The binder, a nanobody, covers a patch of strands, loops and helix on a ferredoxin from an unclassified Castellaniella, where nonpolar side chains lie among charged ones.

Target sequence: MYIILTSKPGVYSATIRIGGTPIETYQYLFYGRCKAVFSLVRIDADIKIDIVEDTPPHIRNVVSSKFLDHFDTLDEARAELNHLVHFGGLDAVLQRCEPSGAVA

Starting nanobody: QVQLVESGGGLVQAGGSLRLSCAASGFTFSLATMAWYRQAPGKEREWVAAILILTGNTKYADSVKGRFTISRDNAKNTVYLQMNSLKPEDTAVYYCYVDFLFDYWGQGTQVTVSA

Co-folded model of the target and the binder:
């Protein structure tokens, strides 16, 4: 199953330590500014996600992926990202980035 | 499409309470930061409270700390503002706001606090 891991520059950063395999990563650009970074992550079971707020005092929370939407297929997760682009109109761009070529 | 529907505004005497609701749809609720802003006549819109939906962490403007509580109901995709110990200076149009990937504003709900 798949989740969309989201980081929002200037708001919070989301990372995983174990249990998920990042497949594709995208930057969401609105008027040329990165408003979000999305990672499509394959998981076999729910995982722990570290959420660190980007402003002092940089509050850290551990959040279970069970609170995120799950997708049965990668194509369903991609469809959700494409849906998000349509809300941004012509001024929104979704750009694939690392690890689109799979660094490993 | 994104929709934000505010409700719960009205007229209340000083010291009273109101609960505002903002029902949200058309976006991934869990990934949003949601907030309440207010605008009194002749003043700039000011931030009141915010909640990071993913963590449930909240922040408040100093003018409302201890009197207002922002909360969420993830099953209903709804954010609330519980306003207690209301003062005449709390009189404003209250706006629901979402920062998901873009800014969306509700239409506003009027809160009037009489002396």
């Amino acid at each position: 199953m798949y989740i969309i891991l989201t980081s929002k520059p200037g708001v919070y950063s989301a990372t995983i330590r174990i249990g998920g395999t990042p497949i594709e990563t995208y930057q969401y650009l609105f008027y040329g500014r990165c408003k979000a970074v999305f990672s499509l992550v394959r998981i076999d079971a729910d995982i722990k996600i570290d959420i660190v707020e980007d402003t002092p005092p940089h509050i850290r929370n551990v959040v279970s992926s069970k609170f995120l939407d799950h997708f049965d297929t990668l194509d369903e997760a991609r469809a959700e990202l494409n849906h998000l682009v349509h809300f941004g109109g012509l001024d929104a761009v979704l750009q694939r980035c690392e690890p689109s070529g799979a660094v490993a | 499409q994104v929709q934000l529907v505010e409700s719960g505004g009205g007229l209340v005497q000083a010291g009273g309470s109101l609960r505002l609701s903002c029902a949200a749809s058309g976006f991934t609720f869990s990934l949003a930061t949601m907030a309440w802003y207010r605008q009194a006549p002749g003043k700039e819109r000011e931030w009141v409270a915010a909640i990071l939906i993913l963590t449930g962490n909240t922040k408040y403007a100093d003018s409302v700390k201890g009197r207002f509580t922002i909360s969420r109901d993830n099953a209903k995709n709804t954010v609330y503002l519980q306003m207690n110990s209301l003062k005449p200076e709390d009189t404003a149009v209250y706006y629901c706001y979402v920062d998901f990937l873009f800014d969306y504003w509700g239409q506003g709900t009027q809160v009037t606090v009489s002396a």

All structures and binding outcomes here are computed, and none is measured. Residues are numbered sequentially along each chain, not by an antibody scheme. Swaps are always in the binder, whose binding loops are CDR1, CDR2 and CDR3.

## Candidate 1

Problem: In CDR1, L31 grazes target T6, K8, Y12 and L68. In CDR2, N57 hydrogen-bonds to target E53 and N61. What do L31F and N57D do together?

Solution: The candidate ranks lower than the start and has no reliable pose. Aspartate may repel target E53, or the ring may crowd its neighbours.

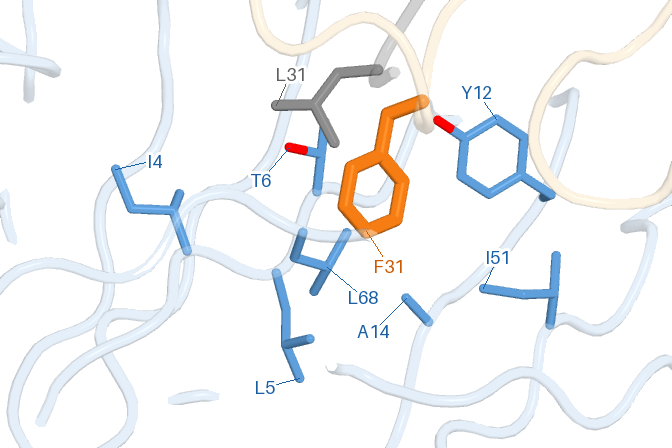
L31F near target T6, Y12 and L68, with the old side chain gray, the new one orange and the target's residues blue. These views use one predicted model apiece and draw its polar contacts as dashes; the text follows the consensus of the predictions, so the two can differ.

## Candidate 2

Problem: With the same starting contacts, how does N57D fare alongside L31Y?

Solution: It is predicted to bind worse than the start. The pose is again uncertain, and the shared aspartate cannot be judged apart from the aromatic ring.

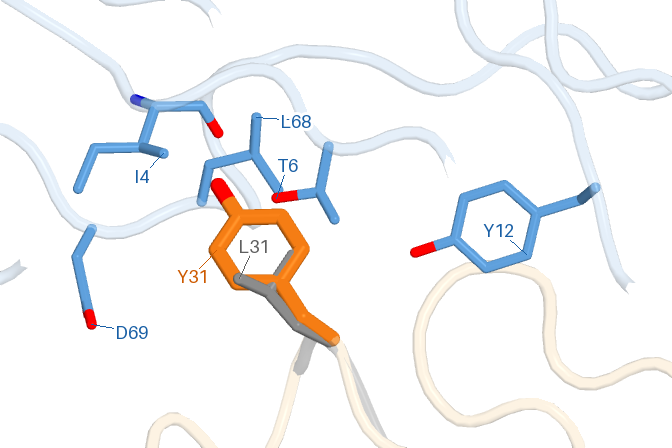
L31Y, laid onto the earlier design's pose, near target T6, Y12 and L68.

## Candidate 3

Problem: L101 in CDR3 rests against target Y28, F38 and L84. What follows from L101Y?

Solution: Predicted binding is worse, and no dependable pose emerges. This nonpolar cluster probably has little room for a rigid ring tipped with a hydroxyl.

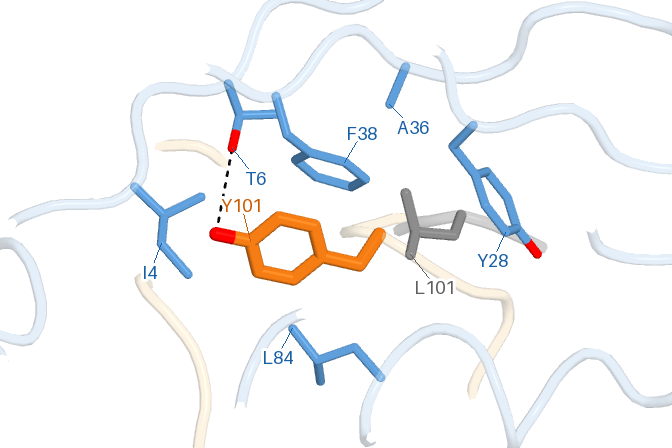
L101Y among target Y28, F38 and L84.

## Candidate 4

Problem: L31 lightly contacts target T6, K8, Y12 and L68, while binder T55 in CDR2 leans on target I51 and N61. How do L31E and T55I rank?

Solution: They rank lower, leaving the start in place. With no trustworthy pose, a partly buried charge and a lost hydroxyl are only possible explanations.

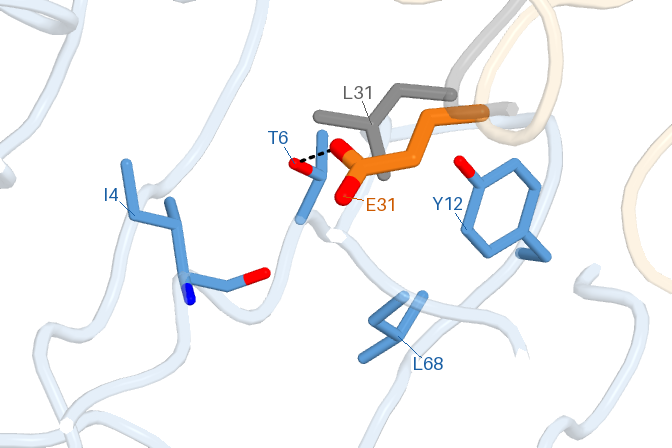
L31E near target I4, T6, Y12 and L68.

## Candidate 5

Problem: F102 in CDR3 lies against target F87. What is the effect of F102D?

Solution: The candidate is predicted to bind worse and cannot be placed with confidence. A short, charged side chain is probably a poor partner for the target's ring.

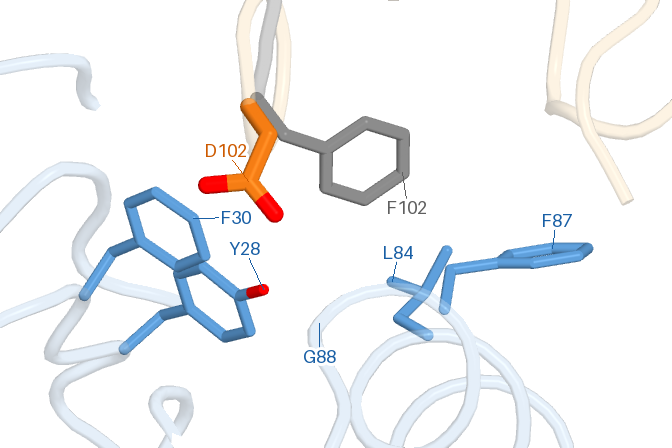
F102D, laid onto the earlier design's pose, near target Y28, F30 and F87.

## Candidate 6

Problem: L54 in CDR2 contacts target I51 and V63. Does L54I matter?

Solution: It ranks higher and becomes the best design so far. I54 keeps both contacts and adds target Y12, while binder L52 gains target E53. Branching nearer the backbone seems to fit these strands better.

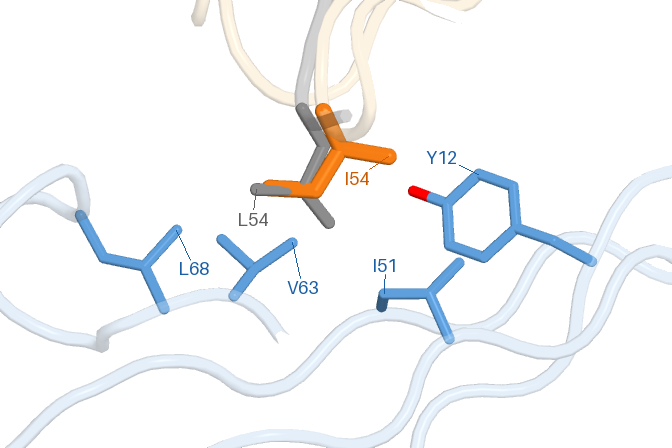
L54I beside target Y12, I51 and V63.

## Candidate 7

Problem: In CDR1, S30 brushes target F67 and L68, and A32 brushes target K8. L101 sits against target Y28, F38 and L84. What comes of S30I, A32M and L101Y?

Solution: The trio ranks lower than the best design so far, with no reliable pose. L101Y, unfavorable alone, is a likely contributor, though the larger CDR1 side chains may also cost something.

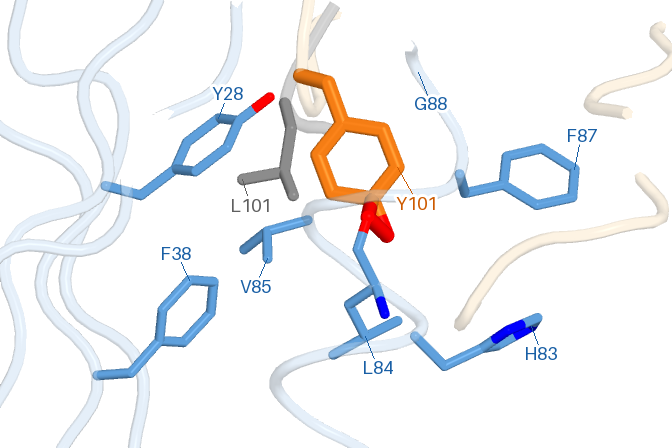
L101Y near target Y28, F38, L84 and F87.

## Candidate 8

Problem: L101 contacts that same cluster, and Y104 in CDR3 just reaches target F87. How do L101M and Y104W fare?

Solution: The pair is predicted to bind worse. M101 keeps leucine's partners, but W104 finds no lasting contact and binder L52 loses target E53. Those losses may explain the drop, but neither swap is isolated.

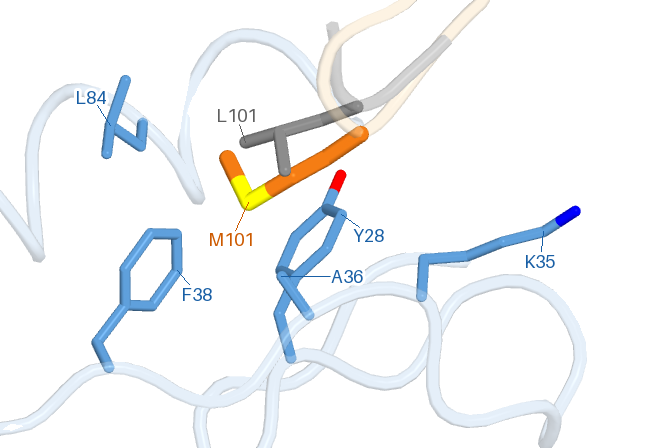
L101M among target Y28, F38 and L84.

## Candidate 9

Problem: In the best design so far, F102 touches target Y28, F30, F87 and G88, next to the cluster under L101. What about L101M with F102Q?

Solution: This candidate ranks higher, and both swaps are kept. M101 retains the cluster, adding target F87 and a backbone hydrogen bond to target Y28. Q102 rests on target F30 and hydrogen-bonds to the backbone of target F87. Elsewhere, binder L31 gains target L84, while L52 loses target E53 and F100 loses a backbone hydrogen bond to target K8. Two flexible side chains may let the loop combine packing with hydrogen bonding.

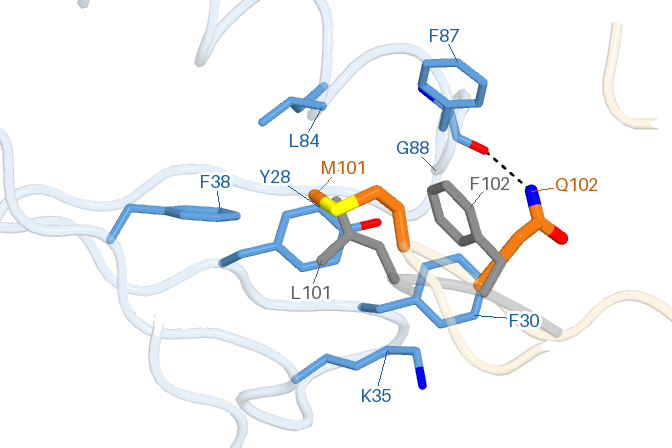
L101M and F102Q with target Y28, F30, F38, L84 and F87.

## Candidate 10

Problem: F27 in CDR1 and Y104 both skim target F87. D99 in CDR3 makes a backbone hydrogen bond to target K8 and a salt bridge with target K35. Where do F27V, D99E and Y104W rank?

Solution: They rank higher, and all three carry forward. E99 forms salt bridges with both lysines, W104 settles against target F87, and V27 has no steady partner. Glutamate's reach and tryptophan's broad ring may both help. Y104W made no such contact in candidate 8, so its role seems to depend on its surroundings.

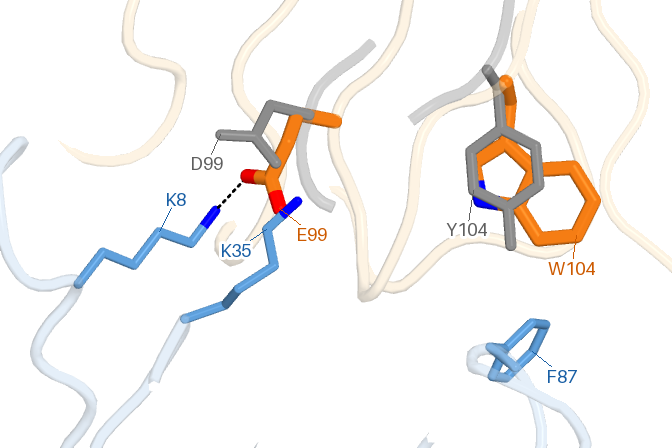
D99E and Y104W with target K8, K35 and F87.

## Candidate 11

Problem: L31 now lies against target T6 and L84, with a backbone hydrogen bond to target K8. L52 in CDR2 contacts target Y12. What do L31I and L52I change?

Solution: The pair is predicted to bind better and is kept. I31 preserves its contacts, I52 spans target V11, Y12 and E53, and binder I54 gains packing against target V63. Broader contact along the strands is a plausible reason, though neither swap is tested alone.

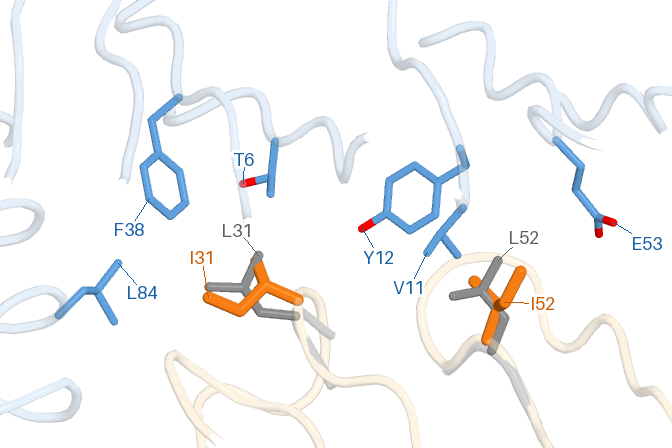
L31I and L52I with target T6, V11, Y12, E53 and L84.

## Candidate 12

Problem: K59 in CDR2 forms a salt bridge with target E53 and a hydrogen bond to target T55. S30 grazes target Y12 and L68, and D103 in CDR3 grazes target K35. How do S30V, K59R and D103Y fare?

Solution: They rank far lower. V30 meets target L68, but R59 and Y103 hold no steady contact. Binder I31, I52 and I54 lose target L84, V11 and V63, respectively. Losing the lysine's bonds probably contributes, even though arginine keeps the charge.

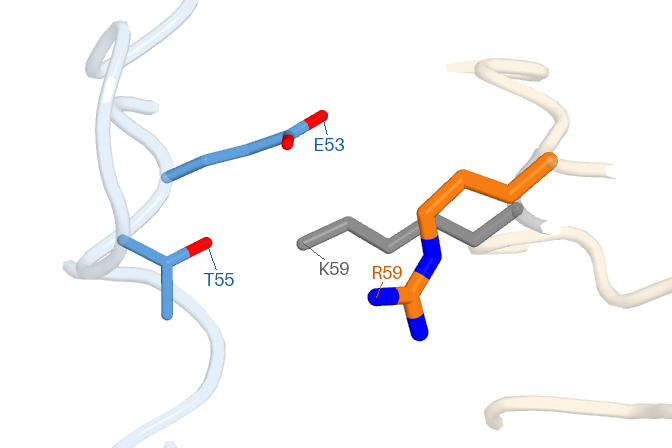
K59R beside target E53 and T55.

## Candidate 13

Problem: I31 touches target T6 and L84 and has a backbone hydrogen bond to target K8. What does I31H do?

Solution: It is predicted to bind worse. H31 keeps the K8 and L84 contacts and trades packing against target T6 for a hydrogen bond. That bond may not repay the cost of partly burying a polar ring.

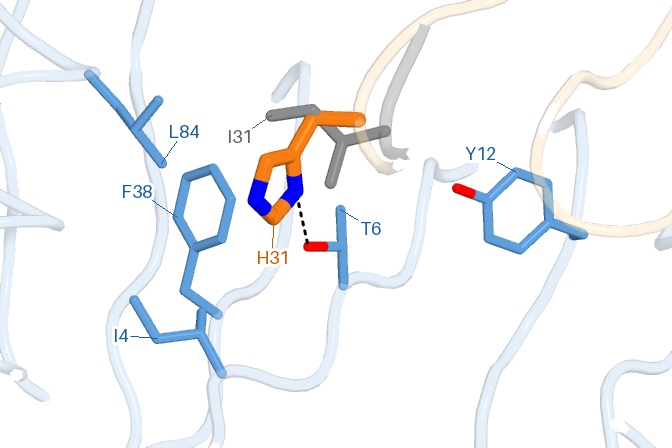
I31H near target T6, Y12 and L84.

## Candidate 14

Problem: G26 in CDR1 makes glancing contact with target F87. How does G26R rank?

Solution: It ranks about the same and is not adopted. R26 also only skims F87, suggesting a position at the edge of the interface.

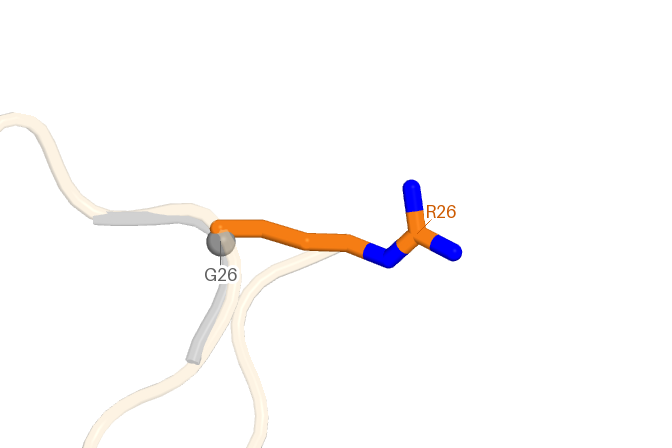
G26R, with no target residue close enough to be drawn.

## Candidate 15

Problem: S30 lightly touches target Y12 and L68, as A32 does target K8. What follows from S30T and A32L?

Solution: Predicted binding is far worse, and the pose is unreliable. As in candidate 7, enlarging both residues may crowd CDR1, but no contacts are available to confirm this.

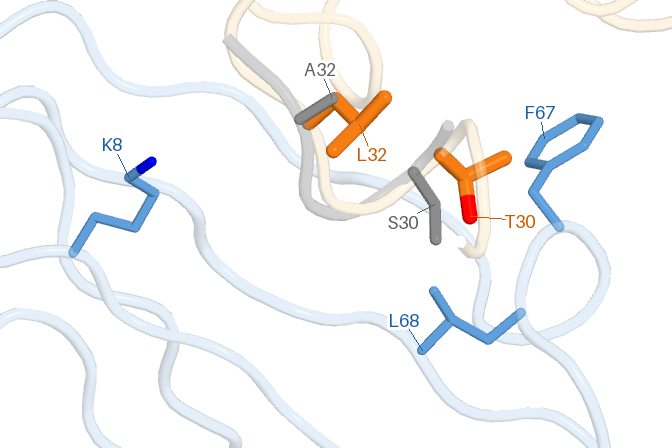
S30T and A32L near target K8, F67 and L68.

## Candidate 16

Problem: N57 hydrogen-bonds to target E53 and N61. What is the effect of N57I?

Solution: The candidate ranks far lower, with no dependable pose. Asparagine's side chain can donate hydrogen bonds, unlike isoleucine's or the earlier aspartate's, and this site probably needs that ability.

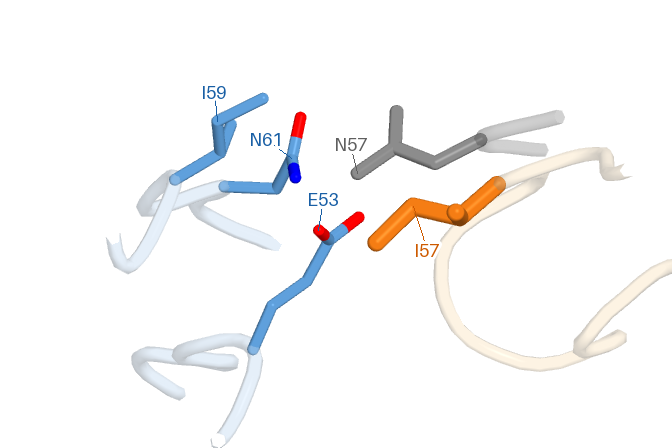
N57I near target E53, I59 and N61.

## What this target wants

The overall best is candidate 11, carrying F27V, L31I, L52I, L54I, D99E, L101M, F102Q and Y104W. It ranks far higher than the start, and its interface is predicted with confidence.

Final sequence: QVQLVESGGGLVQAGGSLRLSCAASGVTFSIATMAWYRQAPGKEREWVAAIIIITGNTKYADSVKGRFTISRDNAKNTVYLQMNSLKPEDTAVYYCYVEFMQDWWGQGTQVTVSA

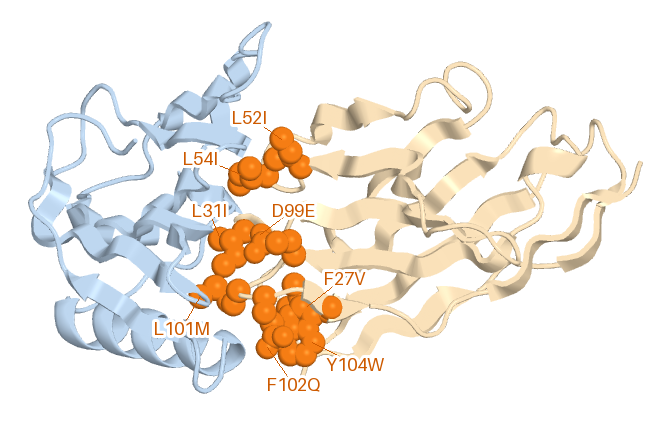
The final complex, with the target pale blue, the binder pale orange and side chains that differ from the start as orange spheres.

The predictions favor branched nonpolar side chains against the target's strands, with isoleucine at binder positions 31, 52 and 54, although only 54 is tested alone. Beside these, they favor keeping binder T55 against target I51 and N61, and N57 and K59 as polar partners for target E53.

In CDR3, they favor a long acidic residue at 99 that reaches target K8 and K35. Binder F100, a flexible M101 and W104 cover the helical patch around target L84 and F87, while Q102 supplies a neutral hydrogen-bonding group.

The predictions argue against histidine at 31, isoleucine at 57, tyrosine at 101 and aspartate at 102. Combined swaps also suggest, less directly, avoiding large rings or glutamate at 31, aspartate at 57, arginine at 59, and added bulk at 30 and 32 together.